# Reading a nanobody interface on zebrafish glutaredoxin 3

The target is a glutaredoxin domain of glutaredoxin 3 from the zebrafish, Danio rerio. Its binding site spans a tryptophan-bearing loop, a short strand and neighbouring helices that mix hydrophobic and acidic side chains.

Target sequence: NQRLKRLINAAPCMLFMKGSPQEPRCGFSRQIIQILKDHNVQYSSFDILSDEEVRQGLKTYSNWPTYPQVYVSGELIGGLDIVKELVESGELENTFPKTVSLE

Starting nanobody: QLQLVESGGGLVQAGGSMRLSCAASGTFVIAGMGWHRQAPGKQRELVARILVVVTLYDDSVKGRFTISRDNTKNTVYLQMNSLKVEDTAVYYCAAKAIPPDSDDESYPYYWGQGTQVTVSS

Predicted starting complex, target first:
Amino acid sequence: NQRLKRLINAAPCMLFMKGSPQEPRCGFSRQIIQILKDHNVQYSSFDILSDEEVRQGLKTYSNWPTYPQVYVSGELIGGLDIVKELVESGELENTFPKTVSLE
Amino acid sequence: QLQLVESGGGLVQAGGSMRLSCAASGTFVIAGMGWHRQAPGKQRELVARILVVVTLYDDSVKGRFTISRDNTKNTVYLQMNSLKVEDTAVYYCAAKAIPPDSDDESYPYYWGQGTQVTVSS
């Protein structure tokens, strides 16, 4: 699906979540946002509750049935449990881009 | 339930090599797989773990052990080289798996029954 691929690649780090960073609509989405904030990860988000085609389509496209889903450079990293494991292992900063912008 | 089937253990001389396999069966999406080991009288400890894009190793096995995954078969392998007597342990496969048609997060680890690896001097 070309639309799903464009959304996944819309930013260096894309988070597909229930709700928005300002108003998360699920505890799992709230937790992953806090982790990303605590580690200064720059990301853009998409509220899958706002678009049922995206919500169902990404499950099939990525073969990953749950939300949140986080992508870096178009590649699925995983959901909340994976991000938690990256924190515990010290690998989170090696996996996600730091705050870097083109000047 | 998810079933993990381990194979490949046995007896090997120090300095030798051995390859363990663990196949996951069922319709689960496998979020991560890995190996732990438990030597007699010790606690179970992580050996190696493979996530979607990251691999992790215990410091005692770095450079000697390599974990790999065949996503088409939901199988993880542990290649163990330069084996030492202190690597003797029961090796357990572990996986974190997401049931089909799930819309929720946070699933427990699933464990295999273990396979004995014995390294003789």
């Amino acid at each position: 699906n070309q639309r799903l691929k464009r959304l996944i690649n819309a930013a260096p780090c894309m988070l597909f979540m229930k709700g928005s960073p300002q108003e998360p609509r699920c505890g799992f989405s709230r937790q992953i946002i806090q982790i990303l904030k605590d580690h200064n990860v720059q990301y853009s988000s998409f509220d899958i509750l706002s678009d049922e085609e995206v919500r169902q389509g990404l499950k099939t496209y990525s073969n990953w049935p749950t939300y949140p889903q986080v992508y870096v450079s178009g590649e699925l990293i995983g959901g909340l449990d994976i991000v938690k494991e990256l924190v515990e292992s010290g690998e989170l900063e090696n996996t996600f881009p730091k705050t870097v912008s083109l000047e | 339930q998810l079933q993990l089937v381990e194979s490949g253990g046995g007896l090997v001389q120090a300095g030798g090599s051995m390859r363990l396999s663990c196949a996951a069966s069922g319709t689960f999406v496998i979020a991560g797989m890995g190996w732990h080991r438990q030597a007699p009288g010790k606690q179970r400890e992580l050996v190696a773990r493979i996530l979607v894009v990251v691999t992790l190793y215990d410091d005692s096995v770095k450079g000697r052990f390599t974990i790999s995954r065949d996503n088409t078969k939901n199988t993880v392998y542990l290649q163990m080289n330069s084996l030492k007597v202190e690597d003797t342990a029961v090796y357990y496969c572990a996986a974190k798996a997401i049931p089909p048609d799930s819309d929720d997060e946070s699933y427990p680890y699933y464990w295999g029954q273990g396979t004995q690896v014995t390294v003789s001097s």

Residues are numbered sequentially along each chain, without an antibody numbering scheme. Every structure and outcome here is a computed prediction, untested by experiment. Each round adds mutations to the template, the best design so far, within the binder's recognition loops, CDR1 to CDR3.

## The target's tryptophan loop and its surroundings

Q: In round 1, binder CDR3 takes S102Q+S106D. S102 grazes target P65 and T66, and S106 grazes F28 and D81. What is the effect?

A: A slight predicted loss, so the template stays. The complex cannot be modelled confidently, though an aspartate near target D81 might be repelled.

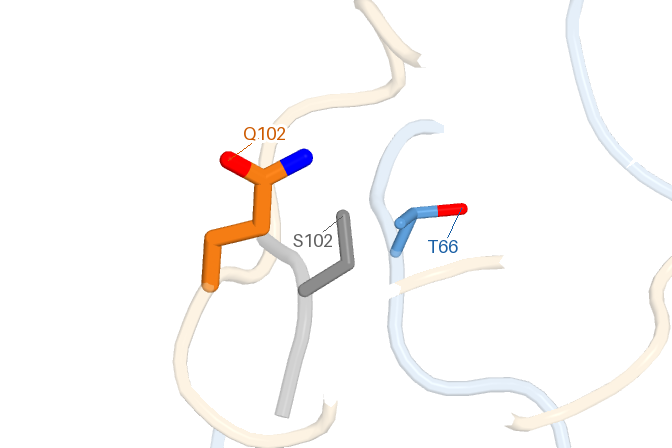
S102Q near target T66, with the old side chain in gray, the new one in orange and the target's residues in blue. Here and below, any dashes link polar atoms that lie close in one sampled model; the discussion ignores those that don't recur across predictions.

Q: Binder A31 in CDR1 rests on target W64, and L51 in CDR2 on E85. How does A31V+L51H fare in round 2?

A: It is expected to reduce affinity and is dropped. No reliable pose emerges. Valine may crowd the tryptophan, or histidine may fit less well than leucine.

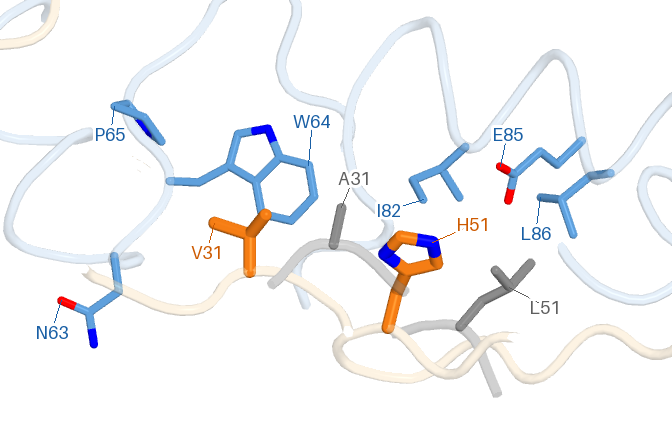
A31V+L51H among target N63, W64, P65, I82, E85 and L86.

Q: Round 3 tries L56I+I98M+D104E. Binder L56 lies against target S89 and I98 against W64 and P65, while D104 brushes F28 and T66. What follows?

A: Predicted affinity hardly moves, and the template is kept. All three new side chains keep the same partners, as suits conservative replacements. Elsewhere, binder E105 trades target F28 for D81, A31 leaves W64, and V54 leaves E91.

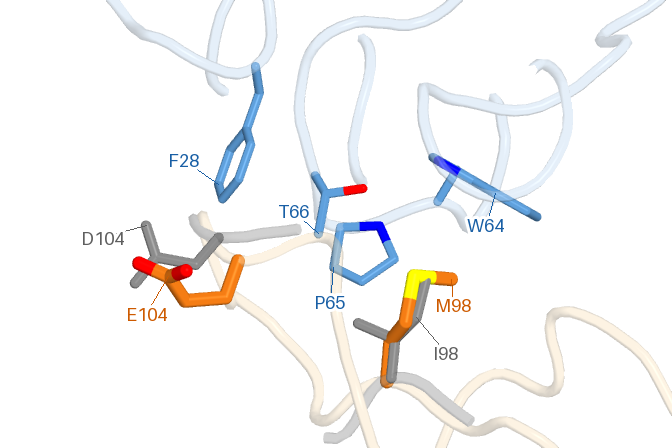
I98M+D104E with target F28, W64, P65 and T66.

Q: Round 4 tries L56I+I98M+S102A. Again, binder L56 meets target S89 and I98 meets W64 and P65, while S102 only skims P65 and T66. How does this combination do?

A: It brings a predicted gain and becomes the template. Binder I56 stays on target S89, M98 adds T66 to its partners, and A102 settles against P65. A methyl group may suit the nonpolar proline ring better than serine's hydroxyl does. The contrast with round 3 points toward S102A, but those designs also differ at position 104.

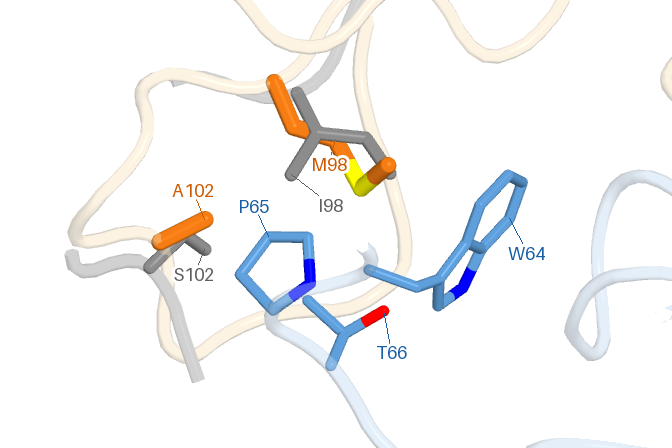
I98M+S102A against target W64, P65 and T66.

## The CDR2 contact patch and the CDR3 rim

Q: Binder V54 sits on target L86 and E91, I56 on S89, and A102 on P65. What does V54H+I56N+A102L do in round 5?

A: The predicted loss is large, and the mutations are discarded. Without a dependable pose, the cause is uncertain. Two polar replacements may weaken CDR2's hydrophobic packing, or leucine may be too bulky beside target P65.

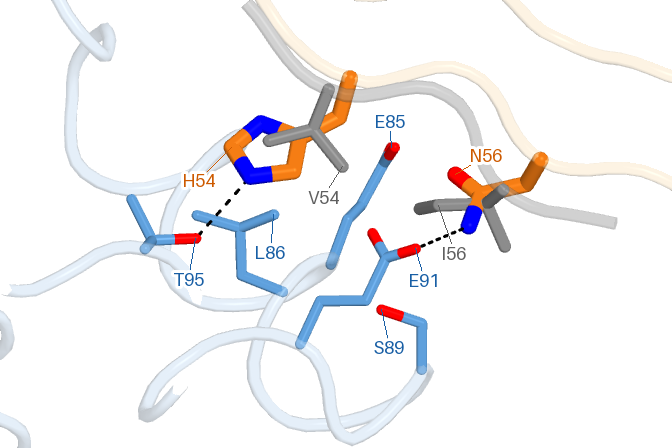
V54H+I56N near target E85, L86, S89, E91 and T95.

Q: Round 6 introduces M98I+S106G. Binder M98 covers target W64, P65 and T66, and S106 now leans on F28. What is the result?

A: Essentially no predicted change, so the template stands. Binder I98 keeps target W64 and P65 but not T66, G106 scarcely reaches F28, and R49 loses its packing on E85. New polar links may compensate: the A102 backbone hydrogen-bonds to target K59, while D103 forms a salt bridge with K59 and a backbone hydrogen bond with Y67.

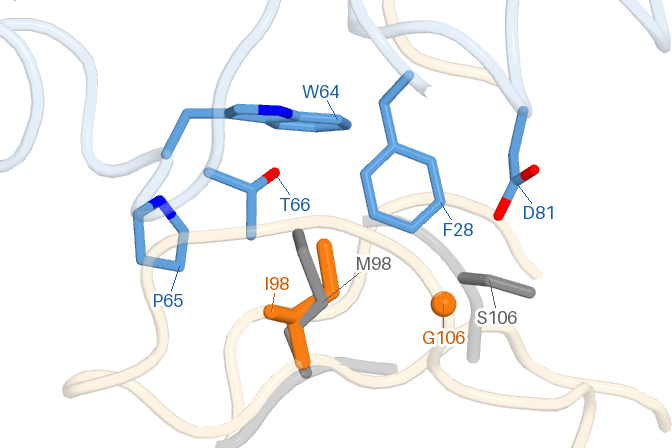
M98I+S106G with target F28, W64, P65, T66 and D81.

Q: Binder I56 contacts target S89, and D104 lightly touches F28 and T66. Where does I56L+D104E lead in round 7?

A: To about the same predicted affinity, and neither mutation is kept. Binder L56 reaches target S89 and E91, while E104 only grazes T66. Salt bridges appear from binder K96 to target E85 and from D103 to K59, and Y107 hydrogen-bonds to W64. The contacts do not explain why these additions bring no benefit.

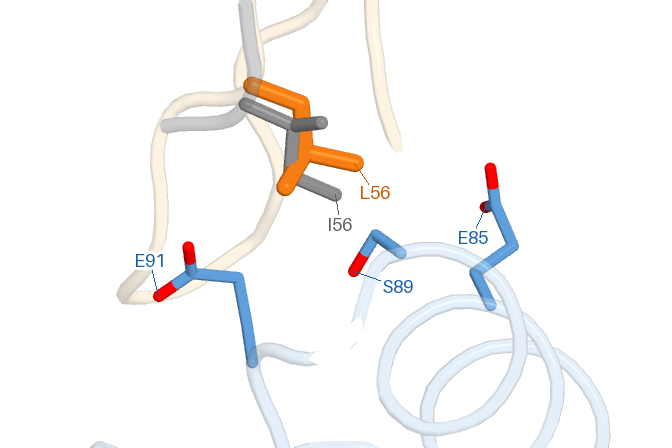
I56L beside target E85, S89 and E91.

Q: Round 8 moves a positive charge within CDR2 through R49H+V53R. Binder R49 packs against target E85 and forms a salt bridge with it, and V53 rests on I77. What happens?

A: The prediction is level, and the template remains. Binder H49 hydrogen-bonds to target E85, while R53 keeps I77 and forms a salt bridge with E75. That new charge pair may offset the loss of the R49 bridge and of another between binder K96 and target D81.

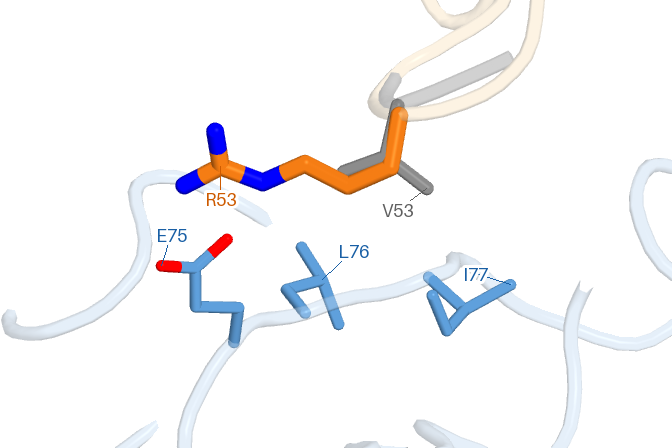
V53R along target E75, L76 and I77.

Q: Round 9 brings I56H+A102V+D103S. Binder I56 touches target S89, A102 touches P65, and D103 skirts K18, R55, K59 and T66. How does it compare?

A: Neither gain nor loss is predicted, so the template is unchanged. Binder V102 and S103 make no lasting contact, and M98 leaves target W64. Hydrogen bonds from binder H56 to target E91 and from R49 to S89 may make up the difference. Position 56 can apparently accept some polarity.

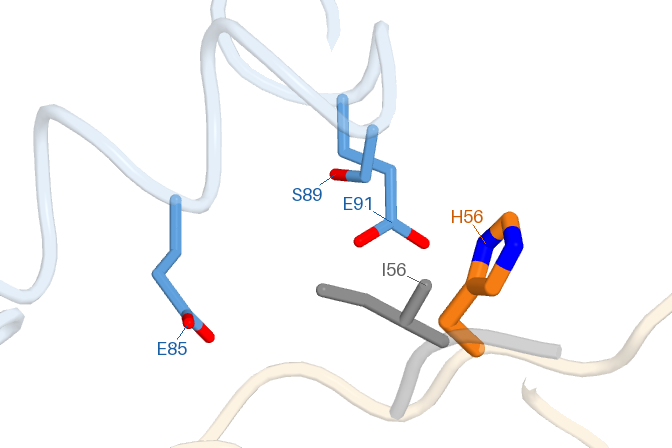
I56H near target E85, S89 and E91.

Q: Binder V53 lies on target I77, and P99 just reaches P65. What comes of V53F+P99M in round 10?

A: The pair is expected to reduce affinity and is set aside. Its binding pose is uncertain. Arginine is tolerated at position 53 in round 8, so size alone is an unlikely cause. A rigid ring may fit poorly, or removing proline may loosen CDR3.

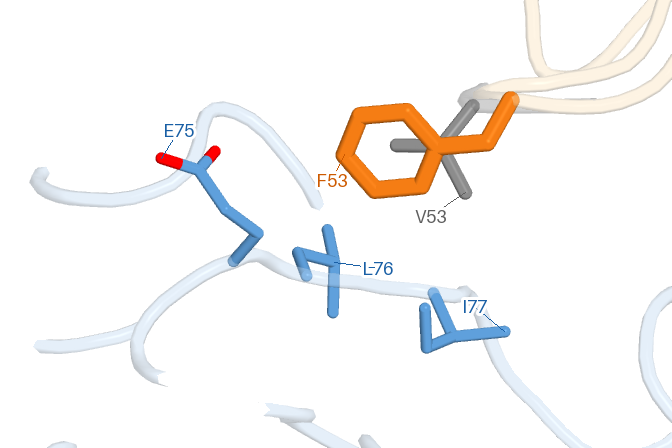
V53F beside target E75, L76 and I77.

## The helices around target T95 and D81

Q: Round 11 combines V54T+D104E. Binder V54 presses on target L86 and E91, and D104 sits at the fringe of F28 and T66. What is the outcome?

A: The pair is expected to enhance affinity and forms the new template. Binder T54 retains both contacts and hydrogen-bonds to target T95, while E104 packs against F28. Threonine offers valine's shape plus a hydroxyl, and glutamate reaches farther than aspartate. Either could contribute, although D104E brings no net gain with its partners in rounds 3 and 7.

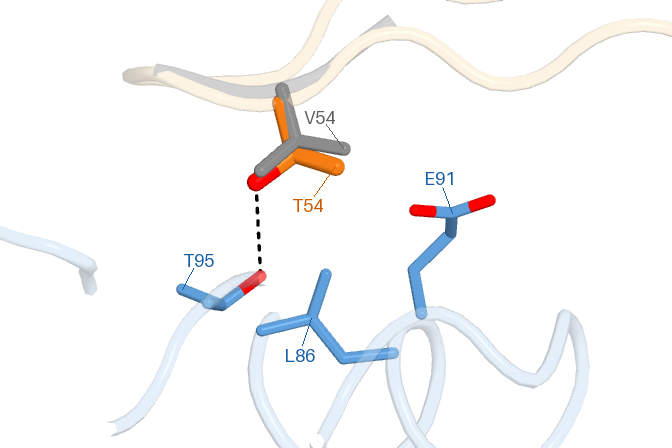
V54T with target L86, E91 and T95.

Q: Binder D103 brushes target K18 and T66, and Y107 lies against W64 and D81. How does D103E+Y107F perform in round 12?

A: A predicted gain carries both mutations into the template. Binder F107 keeps tyrosine's partners, and E103 merely skims target T66. Binder A31 and V52 now meet target I82 as L51 leaves it, and M98 picks up T66. Shedding a hydroxyl may make the ring easier to bury, but the two mutations are not tested separately.

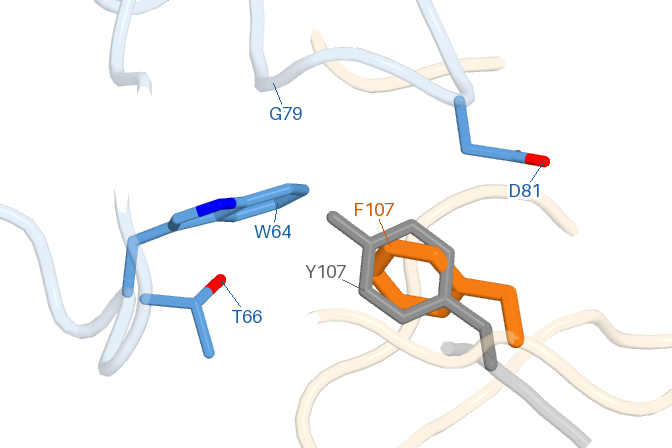
Y107F among target W64, T66, G79 and D81.

Q: Round 13 applies T54V+P108D. Binder T54 rests on target L86 and E91 and hydrogen-bonds to T95, while P108 has no stable partner. What changes?

A: Very little in predicted affinity, and the template holds. Binder V54 keeps the packing without the hydrogen bond, D108 stays unengaged, and V52 loses target W64 and I82. A new salt bridge from binder E104 to target K18 may compensate.

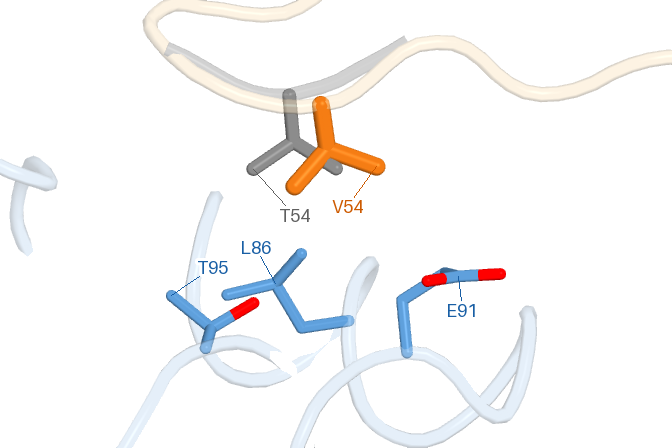
T54V beside target L86, E91 and T95.

Q: Round 14 tests T54V+T55P. Binder T54 engages target L86, E91 and T95, and T55 grazes E91. What does this pairing do?

A: It is a predicted tie and is not adopted. Binder V54 again packs without bonding to target T95, and P55 makes no steady contact. Binder L51 gains target I82 and L86, while A31 and V52 lose I82. Together with round 13, this suggests that the T95 hydrogen bond is dispensable and may not alone explain round 11.

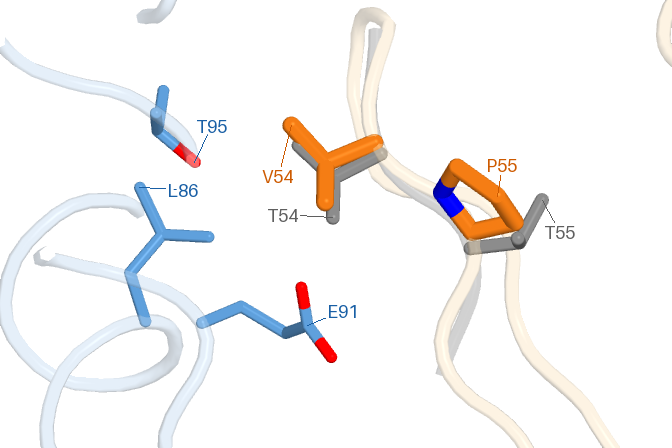
T54V+T55P near target L86, E91 and T95.

## The whole interface

The best design comes from round 12 and carries V54T+L56I+I98M+S102A+D103E+D104E+Y107F. It shows a large predicted gain over the start, with an interface modelled at moderate confidence.

Final nanobody: QLQLVESGGGLVQAGGSMRLSCAASGTFVIAGMGWHRQAPGKQRELVARILVVTTIYDDSVKGRFTISRDNTKNTVYLQMNSLKVEDTAVYYCAAKAMPPDAEEESFPYYWGQGTQVTVSS

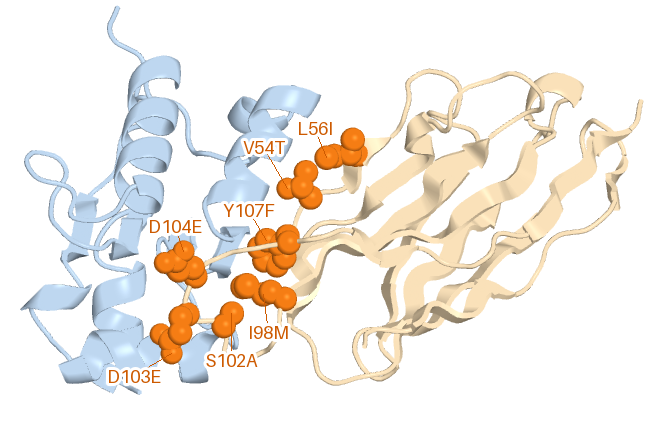
The final complex, with the target in pale blue, the binder in pale orange and side chains that differ from the start as orange spheres.

The predictions favor nonpolar cover for target W64, P65, I77 and I82, supplied by binder V29, A31, V52, M98 and F107. Beside that patch, positively charged binder R49 and K96 meet the target's acids, both pairing with E85 and K96 also with D81. Binder E105 lies on target F28 and hydrogen-bonds to the backbone of L80 and D81.

They also favor a small branched residue, threonine or valine, at binder position 54 against target L86. Position 56 is more permissive, and alanine at 102 and glutamates at 103 and 104 accompany gains without clearly carrying the interface.

The combinations to avoid put histidine at 54 with asparagine at 56 and leucine at 102, phenylalanine at 53 with methionine at 99, or valine at 31 with histidine at 51. Glutamine at 102 with aspartate at 106 is mildly disfavored. Because every round changes several residues, these predicted losses belong to the combinations rather than to any single mutation.